The nanobody in this run covered a mostly helical patch of NusB, a transcription antitermination protein from Gammaproteobacteria. Aromatic and aliphatic side chains shared that surface with glutamines and acidic residues, bordered by loops. All structures and binding changes described here came from a computational model; none was observed in an experiment.

Target: MPAKQSFSPKARRAARQRVLQALYQWQLTGQAIEIIESQFLVEMNEIGSPFSDEEQDINQADIPYFKRLLNGISQQTIQLEQMFIRFLDRDITVLDPIELAILRIGSYELIYCPDVPFKVAINEAVELAKKFGAEQSHKYVNGILDKLAQHKQPKSLDRSPKSLDRSPKSFARSKKSVLTMKANK

Starting nanobody: EVQLVESGGGLVQPGGSLRLSCAASGVNSIDNTMGWFRQAPGKGREFVATHMSFFGISRTNYADSVKGRFTISRDNAGNSVYLQMNSLRAEDTAVYYCLFFYFMPNSGHPRKKYWGQGTQVTVSS

Predicted structure:
């Protein structure tokens, strides 16, 4: 589905950082996501501001990717949380707001962005956590997203812990079963 | 420790103006949010306006109900935030609370919302 544009990895990384900022604003203010998106698009020169292009060159974010992530995450918030909450070691209500936002980004990419390799999605979330999270946030984020990726991965020809090719899938559990299978997406 | 001191509230007639101020002390990072929330009797605390700083880029945000009437601004050092409130209406009556929140975790303080004690704004004829 995704005819991938040739934006640089740096431009996609900048887009993820902008999404983190937008999610932070959303979590803090409760403003409608459409208002927040419009503010960020003006700043990123989406409407063609004549004097801001040069001032924003160091933040050349992939604007279509920013829009895709922000709108996708905001429309799938409950579904995303249901997917990663099973891997949390604590109540979601006590998560650091930045960790929560990073988990939303990483889980959205893992689940809804088939053009993004799962290793890239996890690495980018870990890098956000290293830059913006607390000292150990990146390890926490990595553990959660790694388990989520194993849960949905298609099967592999080698004996890696990757999942099956049919439903989102199989996970590194010692011989015990995972929770009852539910059709969650 | 972050401490916030609000001032500028008071009684004003409909159509009047007030300017709220909030000074933050104990801050040590430029990447933060300051702003204003308000709480009317019997209601929850609602967003009014924020000035957010991210990586040297700043942004102001307003609730729809105050857009065009209120203007948030911040001093050059970033330690004080102001709310110019024009064309005040009865529904603007509330206790106004200053907010501070660190975006970056390197401040030595917990990353949480810090609130002032509030300043009363009353719009009555």
């Amino acid at each position: 589905m995704p005819a991938k544009q040739s934006f640089s990895p740096k431009a996609r990384r900048a887009a993820r950082q902008r999404v983190l900022q937008a999610l932070y604003q959303w979590q803090l203010t409760g403003q409608a996501i459409e208002i927040i998106e419009s503010q960020f698009l003006v700043e990123m020169n989406e409407i063609g501001s004549p004097f801001s292009d040069e001032e924003q060159d160091i933040n050349q974010a992939d604007i279509p990717y920013f829009k895709r992530l922000l709108n996708g995450i905001s429309q799938q918030t409950i579904q995303l949380e249901q997917m990663f909450i099973r891997f949390l070691d604590r109540d979601i209500t006590v998560l650091d707001p930045i960790e929560l936002a990073i988990l939303r980004i990483g889980s959205y990419e893992l689940i809804y962005c088939p053009d993004v390799p799962f290793k890239v999605a996890i690495n980018e979330a870990v890098e956000l956590a290293k830059k913006f999270g607390a000292e150990q946030s990146h390890k926490y984020v990595n553990g959660i997203l790694d388990k989520l990726a194993q849960h949905k991965q298609p099967k592999s020809l080698d004996r890696s812990p990757k999942s099956l090719d049919r439903s989102p899938k199989s996970f590194a559990r010692s011989k015990k079963s995972v929770l009852t299978m539910k059709a969650n997406k | 420790e972050v401490q916030l001191v609000e001032s500028g509230g008071g009684l004003v007639q409909p159509g009047g103006s007030l300017r709220l101020s909030c000074a933050a002390s104990g801050v040590n990072s430029i990447d933060n949010t300051m702003g204003w929330f308000r709480q009317a009797p019997g209601k929850g605390r609602e967003f009014v306006a924020t000035h957010m700083s991210f990586f040297g880029i700043s942004r102001t945000n307003y609730a729809d109900s105050v857009k065009g009437r209120f203007t948030i601004s911040r001093d050059n050092a970033g330690n004080s935030v102001y709310l110019q409130m024009n064309s005040l209406r009865a529904e603007d009556t509330a206790v106004y609370y200053c907010l501070f929140f660190y975006f970056m975790p390197n401040s030595g303080h917990p990353r949480k919302k810090y609130w002032g004690q509030g300043t009363q704004v009353t719009v009555s004829s």

Residues are numbered sequentially along each chain, not by an antibody scheme. Every mutation was in the binder, and each mutant was compared with the baseline, the best design up to that point.

## Mutant 1

p.Phe54Leu, p.Phe55Leu and p.Arg111His in the binder: likely far poorer binding than the baseline. The CDR2 phenylalanines had lain against the target's Gln21, with Phe54 also reaching Tyr24 and Phe55 reaching Lys131 and Phe132. In CDR3, Arg111 had formed a salt bridge with the target's Asp96. The mutant had no reliable pose, leaving the culprit unknown.

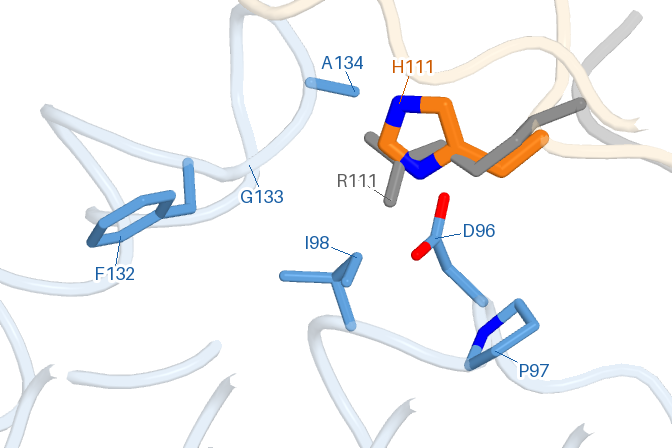
Position 111 (p.Arg111His) near target Asp96, Ile98 and Phe132, with the old side chain gray, the new one orange and target residues blue. In every panel, a dashed line is a polar contact in that particular model; the text goes by what most predictions agree on, which may be fewer bonds.

## Mutant 2

According to the prediction, the variant with p.Phe54Leu, p.Ile57Asn, p.Arg59His and p.Phe101Trp bound far worse. It could not be placed with confidence. Arg59 in CDR2 had touched the target's Phe40 and paired with Glu43, a salt bridge that a shorter, mostly neutral histidine would struggle to keep.

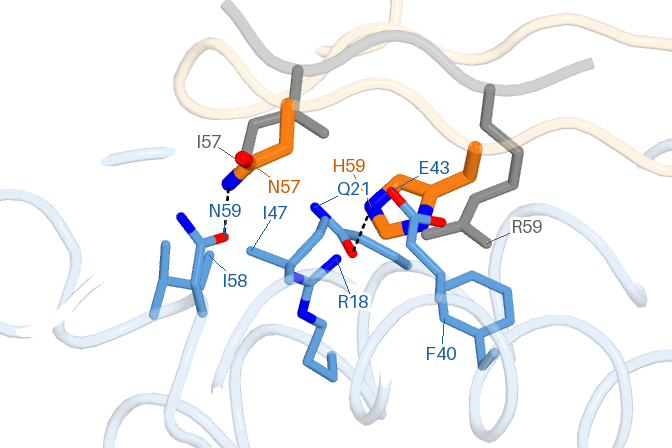
p.Arg59His and p.Ile57Asn near target Gln21, Phe40 and Glu43.

## Mutant 3

There was reason to expect that p.Phe55Tyr with p.Ile57Phe made binding much weaker. Ile57 had only grazed the target's Arg18 and Glu43. Both mutations added bulk to CDR2 and may have crowded it, though no dependable pose emerged to show this.

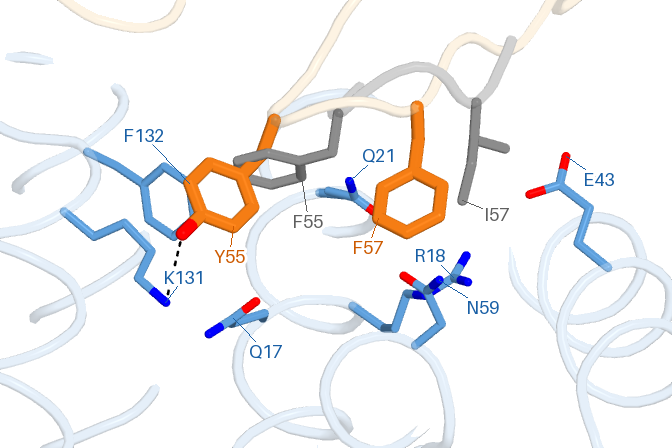
p.Phe55Tyr and p.Ile57Phe near target Arg18, Gln21 and Phe132.

## Mutant 4

Introduced into the binder, p.Thr50Val left predicted affinity about the same. Both of these similarly shaped side chains merely brushed the target's Thr29, suggesting that this CDR2 hydroxyl mattered little. The binder's Met104 lost contact with the target's Phe132, and the baseline stayed unchanged.

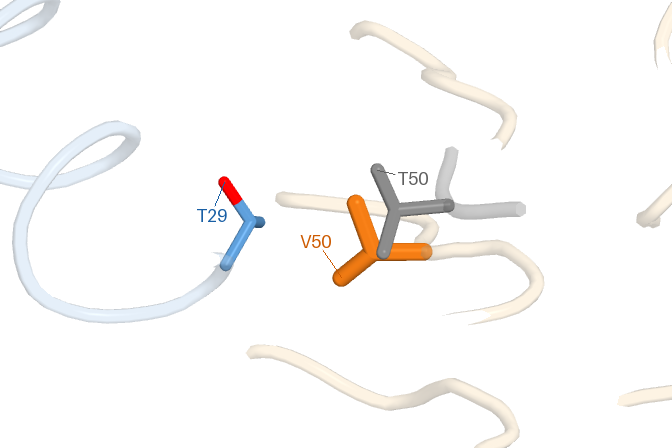
p.Thr50Val beside target Thr29.

## Mutant 5

p.Pro110Arg alone likely made a far poorer binder. Pro110 in CDR3 had no lasting target contact and the mutant's pose was uncertain, so contacts did not explain the drop.

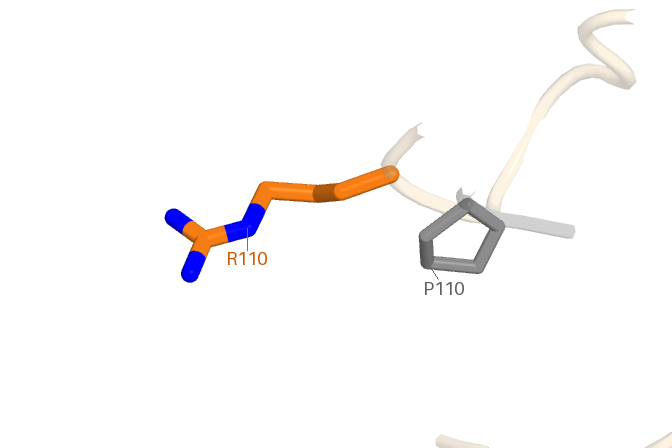
p.Pro110Arg, with no target residue close enough to draw.

## Mutant 6

The variant with p.Phe54Leu, p.Ile57Leu and p.Arg111His was predicted to bind better, and became the baseline. Leu54 still met the target's Gln21 and Tyr24, adding a hydrogen bond from its backbone to Gln21. Leu57 settled against the target's Gln21 and Phe40. His111 replaced the Asp96 salt bridge with hydrogen bonds from both its side chain and backbone.

Nearby, the binder's Asn106 and Ser107 gained backbone hydrogen bonds to the target's Gly133 and Glu135, while some CDR3 packing was lost. Leu54 and His111 had also been in mutant 1, so their value apparently depended on the accompanying mutations.

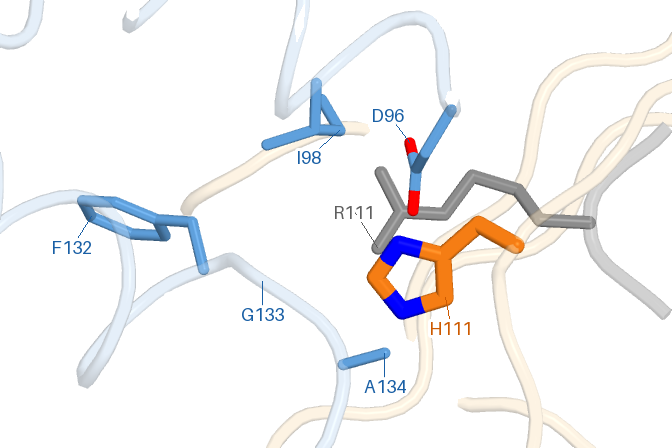
p.Arg111His near target Asp96, Ile98 and Gly133.

## Mutant 7

p.Asn106Ala with p.Ser107Arg was expected to weaken binding greatly, and gave no trustworthy pose. These residues had held the target's Gly133 and Glu135 through backbone atoms. Side chains influence the shape a backbone adopts, so the swaps may have disturbed that pairing.

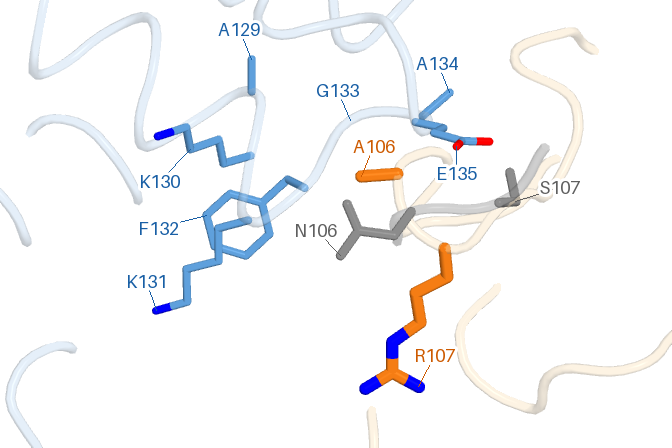
p.Asn106Ala and p.Ser107Arg laid onto the baseline pose, near target Gly133, Ala134 and Glu135.

## Mutant 8

Together, p.Leu54Ala, p.Phe55Leu, p.Asn106Ala and p.Lys113Pro severely compromised predicted affinity. The model found no convincing placement. Alanine would offer the target's Tyr24 less surface than Leu54 had, and proline could have strained the end of CDR3, where Lys113 had skimmed the target's Leu28.

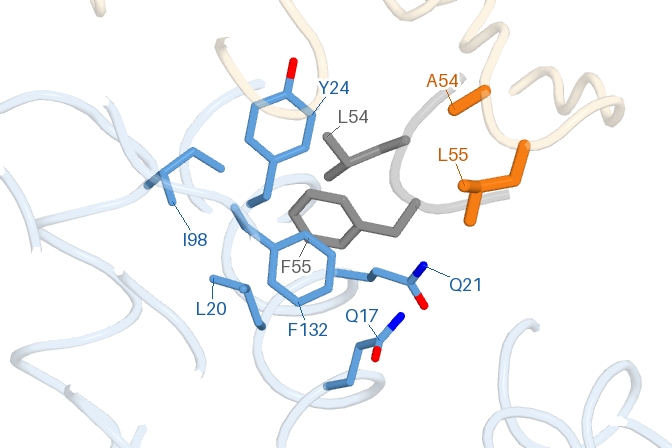
p.Phe55Leu and p.Leu54Ala laid onto the baseline pose, near target Leu20, Gln21 and Tyr24.

## Mutant 9

p.Leu54Gly and p.Phe103Thr in the binder: likely much poorer than the baseline. Leu54 had covered the target's Gln21 and Tyr24, and Phe103 in CDR3 had covered Ile98 and Phe132. Stripping hydrophobic surface from both loops at once may explain why the pose became uncertain.

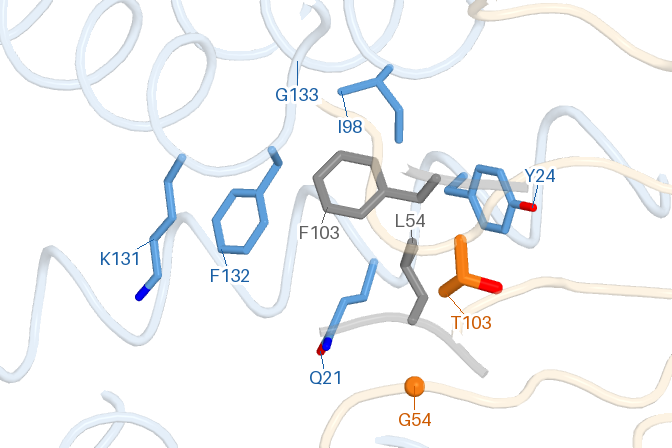
p.Phe103Thr and p.Leu54Gly laid onto the baseline pose, near target Tyr24, Ile98 and Phe132.

## Mutant 10

According to the prediction, combining p.Phe101Val, p.Phe103Pro, p.Asn106Ser and p.His111Arg made binding far worse. These CDR3 positions had spanned the target's Tyr24, Asp96 to Ile98, Phe132 and Gly133. Proline might have reshaped the loop, but without a credible pose no single mutation could be blamed.

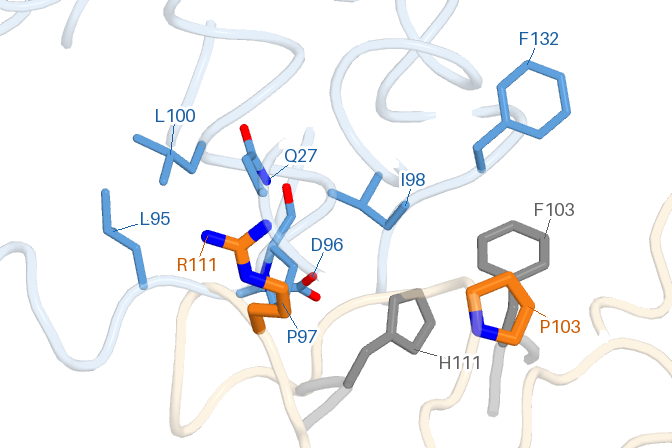
p.His111Arg and p.Phe103Pro laid onto the baseline pose, near target Asp96, Ile98 and Phe132.

## Mutant 11

There was reason to expect much weaker binding from p.Phe55Met, p.Ser58Leu, p.Asn106Leu and p.Ser107Asn. Phe55 had nestled among the target's Leu20, Gln21 and Phe132, whereas Ser58 had no persistent partner. The CDR3 stretch bonded to the target's backbone was altered again, and again the pose was unresolved.

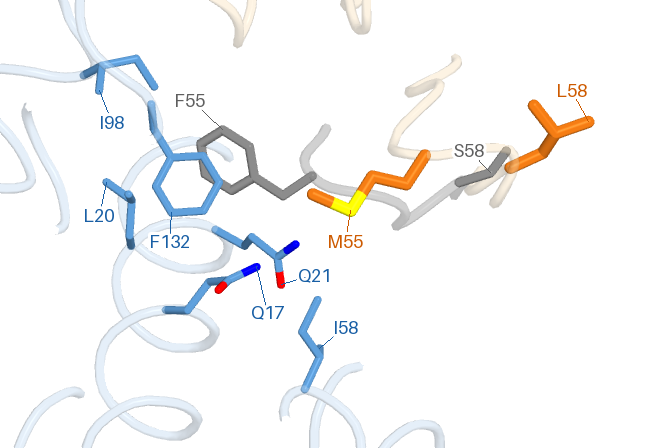
p.Phe55Met and p.Ser58Leu laid onto the baseline pose, near target Leu20, Gln21 and Phe132.

## Mutant 12

Introduced together, p.Thr33Ile, p.Leu54Ile and p.Ser58Ile sharply reduced predicted affinity. Thr33 in CDR1 had touched the target's Leu28 and hydrogen-bonded to Tyr24, a bond that isoleucine's side chain cannot make. That was one possible cause, unconfirmed for lack of a reliable pose.

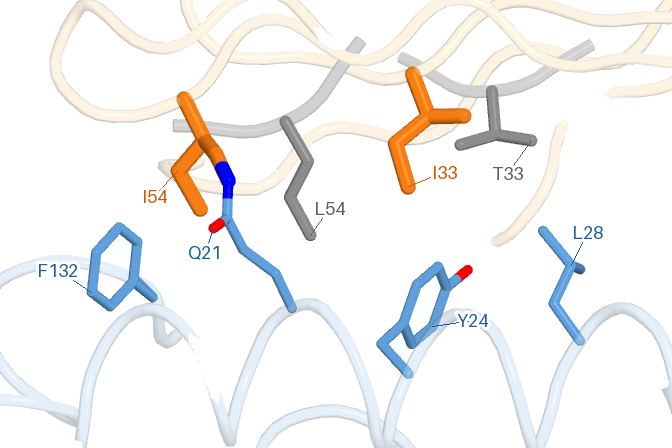
p.Leu54Ile and p.Thr33Ile near target Gln21, Tyr24 and Leu28.

## Mutant 13

p.Leu54Asp, p.Leu57Tyr, p.Ser107Thr and p.Gly108Lys likely made a far poorer binder. No firm pose emerged. Aspartate put a charge where leucine had met the target's Tyr24, and tyrosine added bulk by Gln21 and Phe40. The other mutations altered the CDR3 segment beside the target's Glu135.

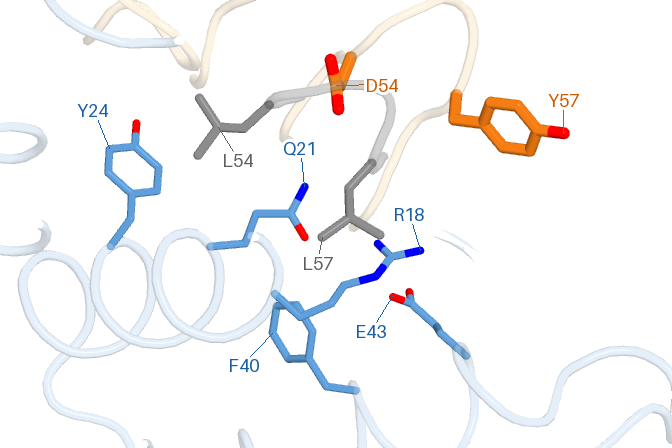
p.Leu57Tyr and p.Leu54Asp laid onto the baseline pose, near target Gln21, Tyr24 and Phe40.

## Mutant 14

The variant with p.Thr33Asp and p.Pro110Arg was predicted to bind better, and both mutations were carried forward. Asp33 kept the hydrogen bond to the target's Tyr24, suiting a hydroxyl partner, and leaned on that residue instead of Leu28. The binder's Phe55 and Leu57 gained contact with Tyr24, while Leu54 lost it, along with its bond to Gln21.

Arg110, like the proline before it, only grazed the target's Asp96. It had fared badly alone on the starting design, so its effect probably depended on context.

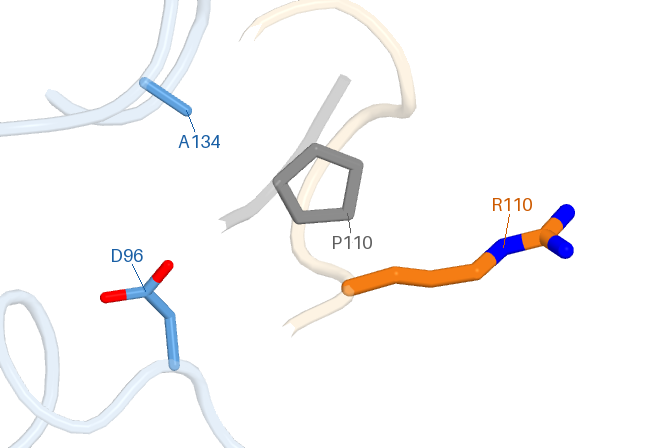
p.Pro110Arg near target Asp96 and Ala134.

## Mutant 15

p.Phe101Val was expected to strengthen binding, and joined the baseline. Phe101 had pressed against the target's Tyr24, Leu28 and Pro97, whereas valine just brushed Tyr24 and Leu28. The binder's Leu57 also lost Tyr24. Lost contacts did not explain the gain; perhaps the ring had been a tight fit in this design.

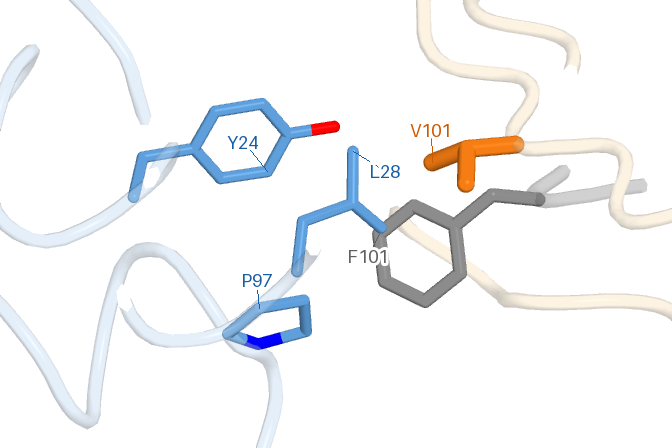
p.Phe101Val near target Tyr24, Leu28 and Pro97.

## Mutant 16

Introduced together, p.Phe55Leu, p.Phe103Glu, p.Ser107Leu and p.His109Gly improved predicted affinity, giving a new baseline. Leu55 kept the ring's contacts with the target's Tyr24, Ile98 and Phe132, retained its backbone bond to Gln21, and now rested against Gln21 too. Glu103 gave up contact with the target's Gly133 and Ala134, Leu107 had no steady partner, and Gly109 stayed marginal.

Elsewhere, the binder's Leu54 regained Tyr24, Gly108 bonded backbone to backbone with the target's Glu135, and Arg110 met Ala134. The credit belonged to the set, which included a Leu55 previously seen only in poorer mutants.

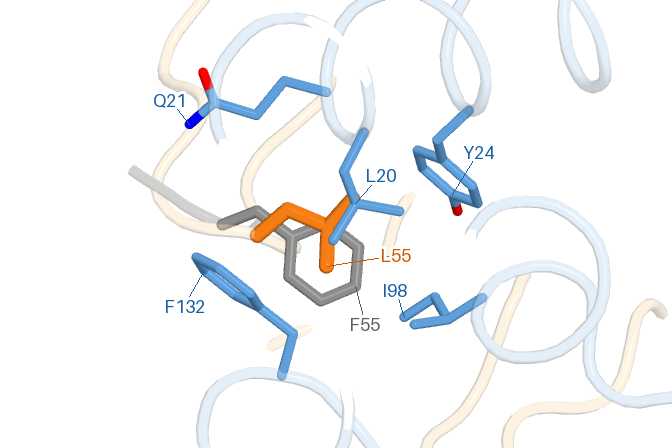
p.Phe55Leu near target Gln21, Tyr24, Ile98 and Phe132.

## Mutant 17

p.Val101Trp, p.Gly109Phe and p.Arg110Ile in the binder: likely far poorer than the baseline. Trp101 reached the target's Leu28 and Pro97, while Phe109 found no lasting partner. Ile110 removed a positive charge near the target's Arg90 but loosened the contact with Ala134. As in mutant 15, more contact at position 101 did not mean better predicted binding, although its effect was not isolated here.

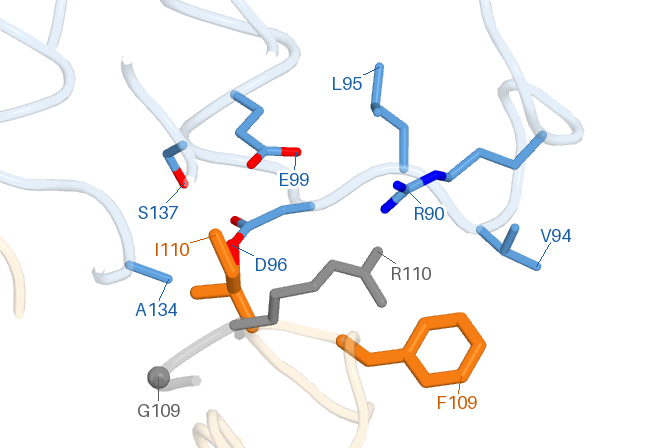
p.Arg110Ile and p.Gly109Phe near target Arg90, Asp96 and Ala134.

## Mutant 18

According to the prediction, the variant with p.Leu55Phe, p.Arg59Met, p.Leu99Phe and p.His111Arg bound worse. The pose shifted. Phe55 reached the target's Leu20 but lost Tyr24 and Ile98, and Phe99, like leucine, touched Leu28. Met59 kept the target's Phe40 but forfeited the Glu43 salt bridge and Gln25 hydrogen bond. Arg111 lost the side-chain bond to the target's Asp96 and bonded to Phe132's backbone. The polar losses plausibly outweighed the gains.

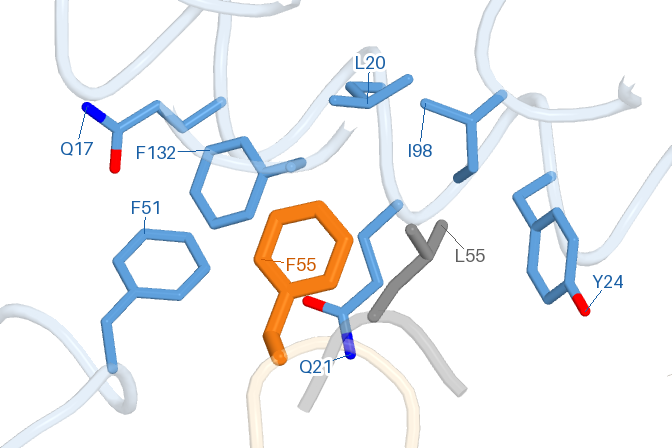
p.Leu55Phe near target Leu20, Gln21, Tyr24 and Phe132.

## What the predictions favored

Mutant 16 was the best design, combining the mutations from mutants 6, 14, 15 and 16. It had a confidently modelled interface and far better predicted binding than the start.

Final nanobody: EVQLVESGGGLVQPGGSLRLSCAASGVNSIDNDMGWFRQAPGKGREFVATHMSLLGLSRTNYADSVKGRFTISRDNAGNSVYLQMNSLRAEDTAVYYCLFVYEMPNLGGRHKKYWGQGTQVTVSS

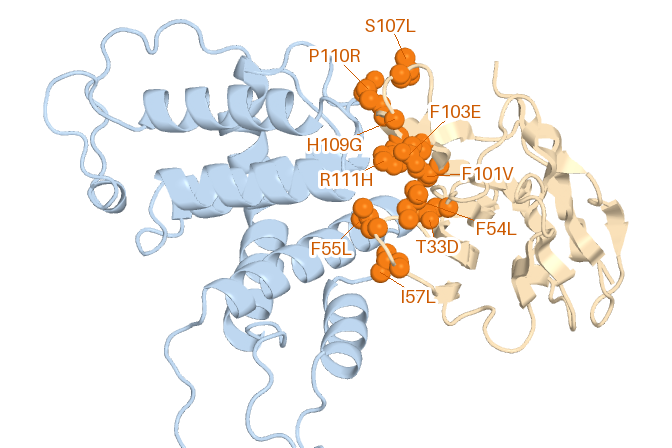
The final complex, with the target pale blue, the binder pale orange and side chains that differ from the start as orange spheres.

The predictions favored hydrophobic cover for the target's Gln21, Tyr24, Leu28, Phe40, Ile98 and Phe132, supplied by the binder's Met52 and leucines at 54, 55, 57 and 99. Valine was preferred to phenylalanine at binder position 101, the only gain traced to a single mutation.

Around that core, they favored polar partners: Asp33 for the target's Tyr24, Arg59 for Gln25 and Glu43, His111 for Asp96, and the backbone of Gly108 for Glu135. In the framework, Phe47 lay against the target's Thr29 and Gln31, and Asn61 bonded to Gln25 and Gln39.

Changes to avoid, on the weaker evidence of combined mutations, were tiny or charged residues at binder position 54, aromatics at 57, tryptophan at 101, and side chains at 33 or 59 unable to keep their polar bonds.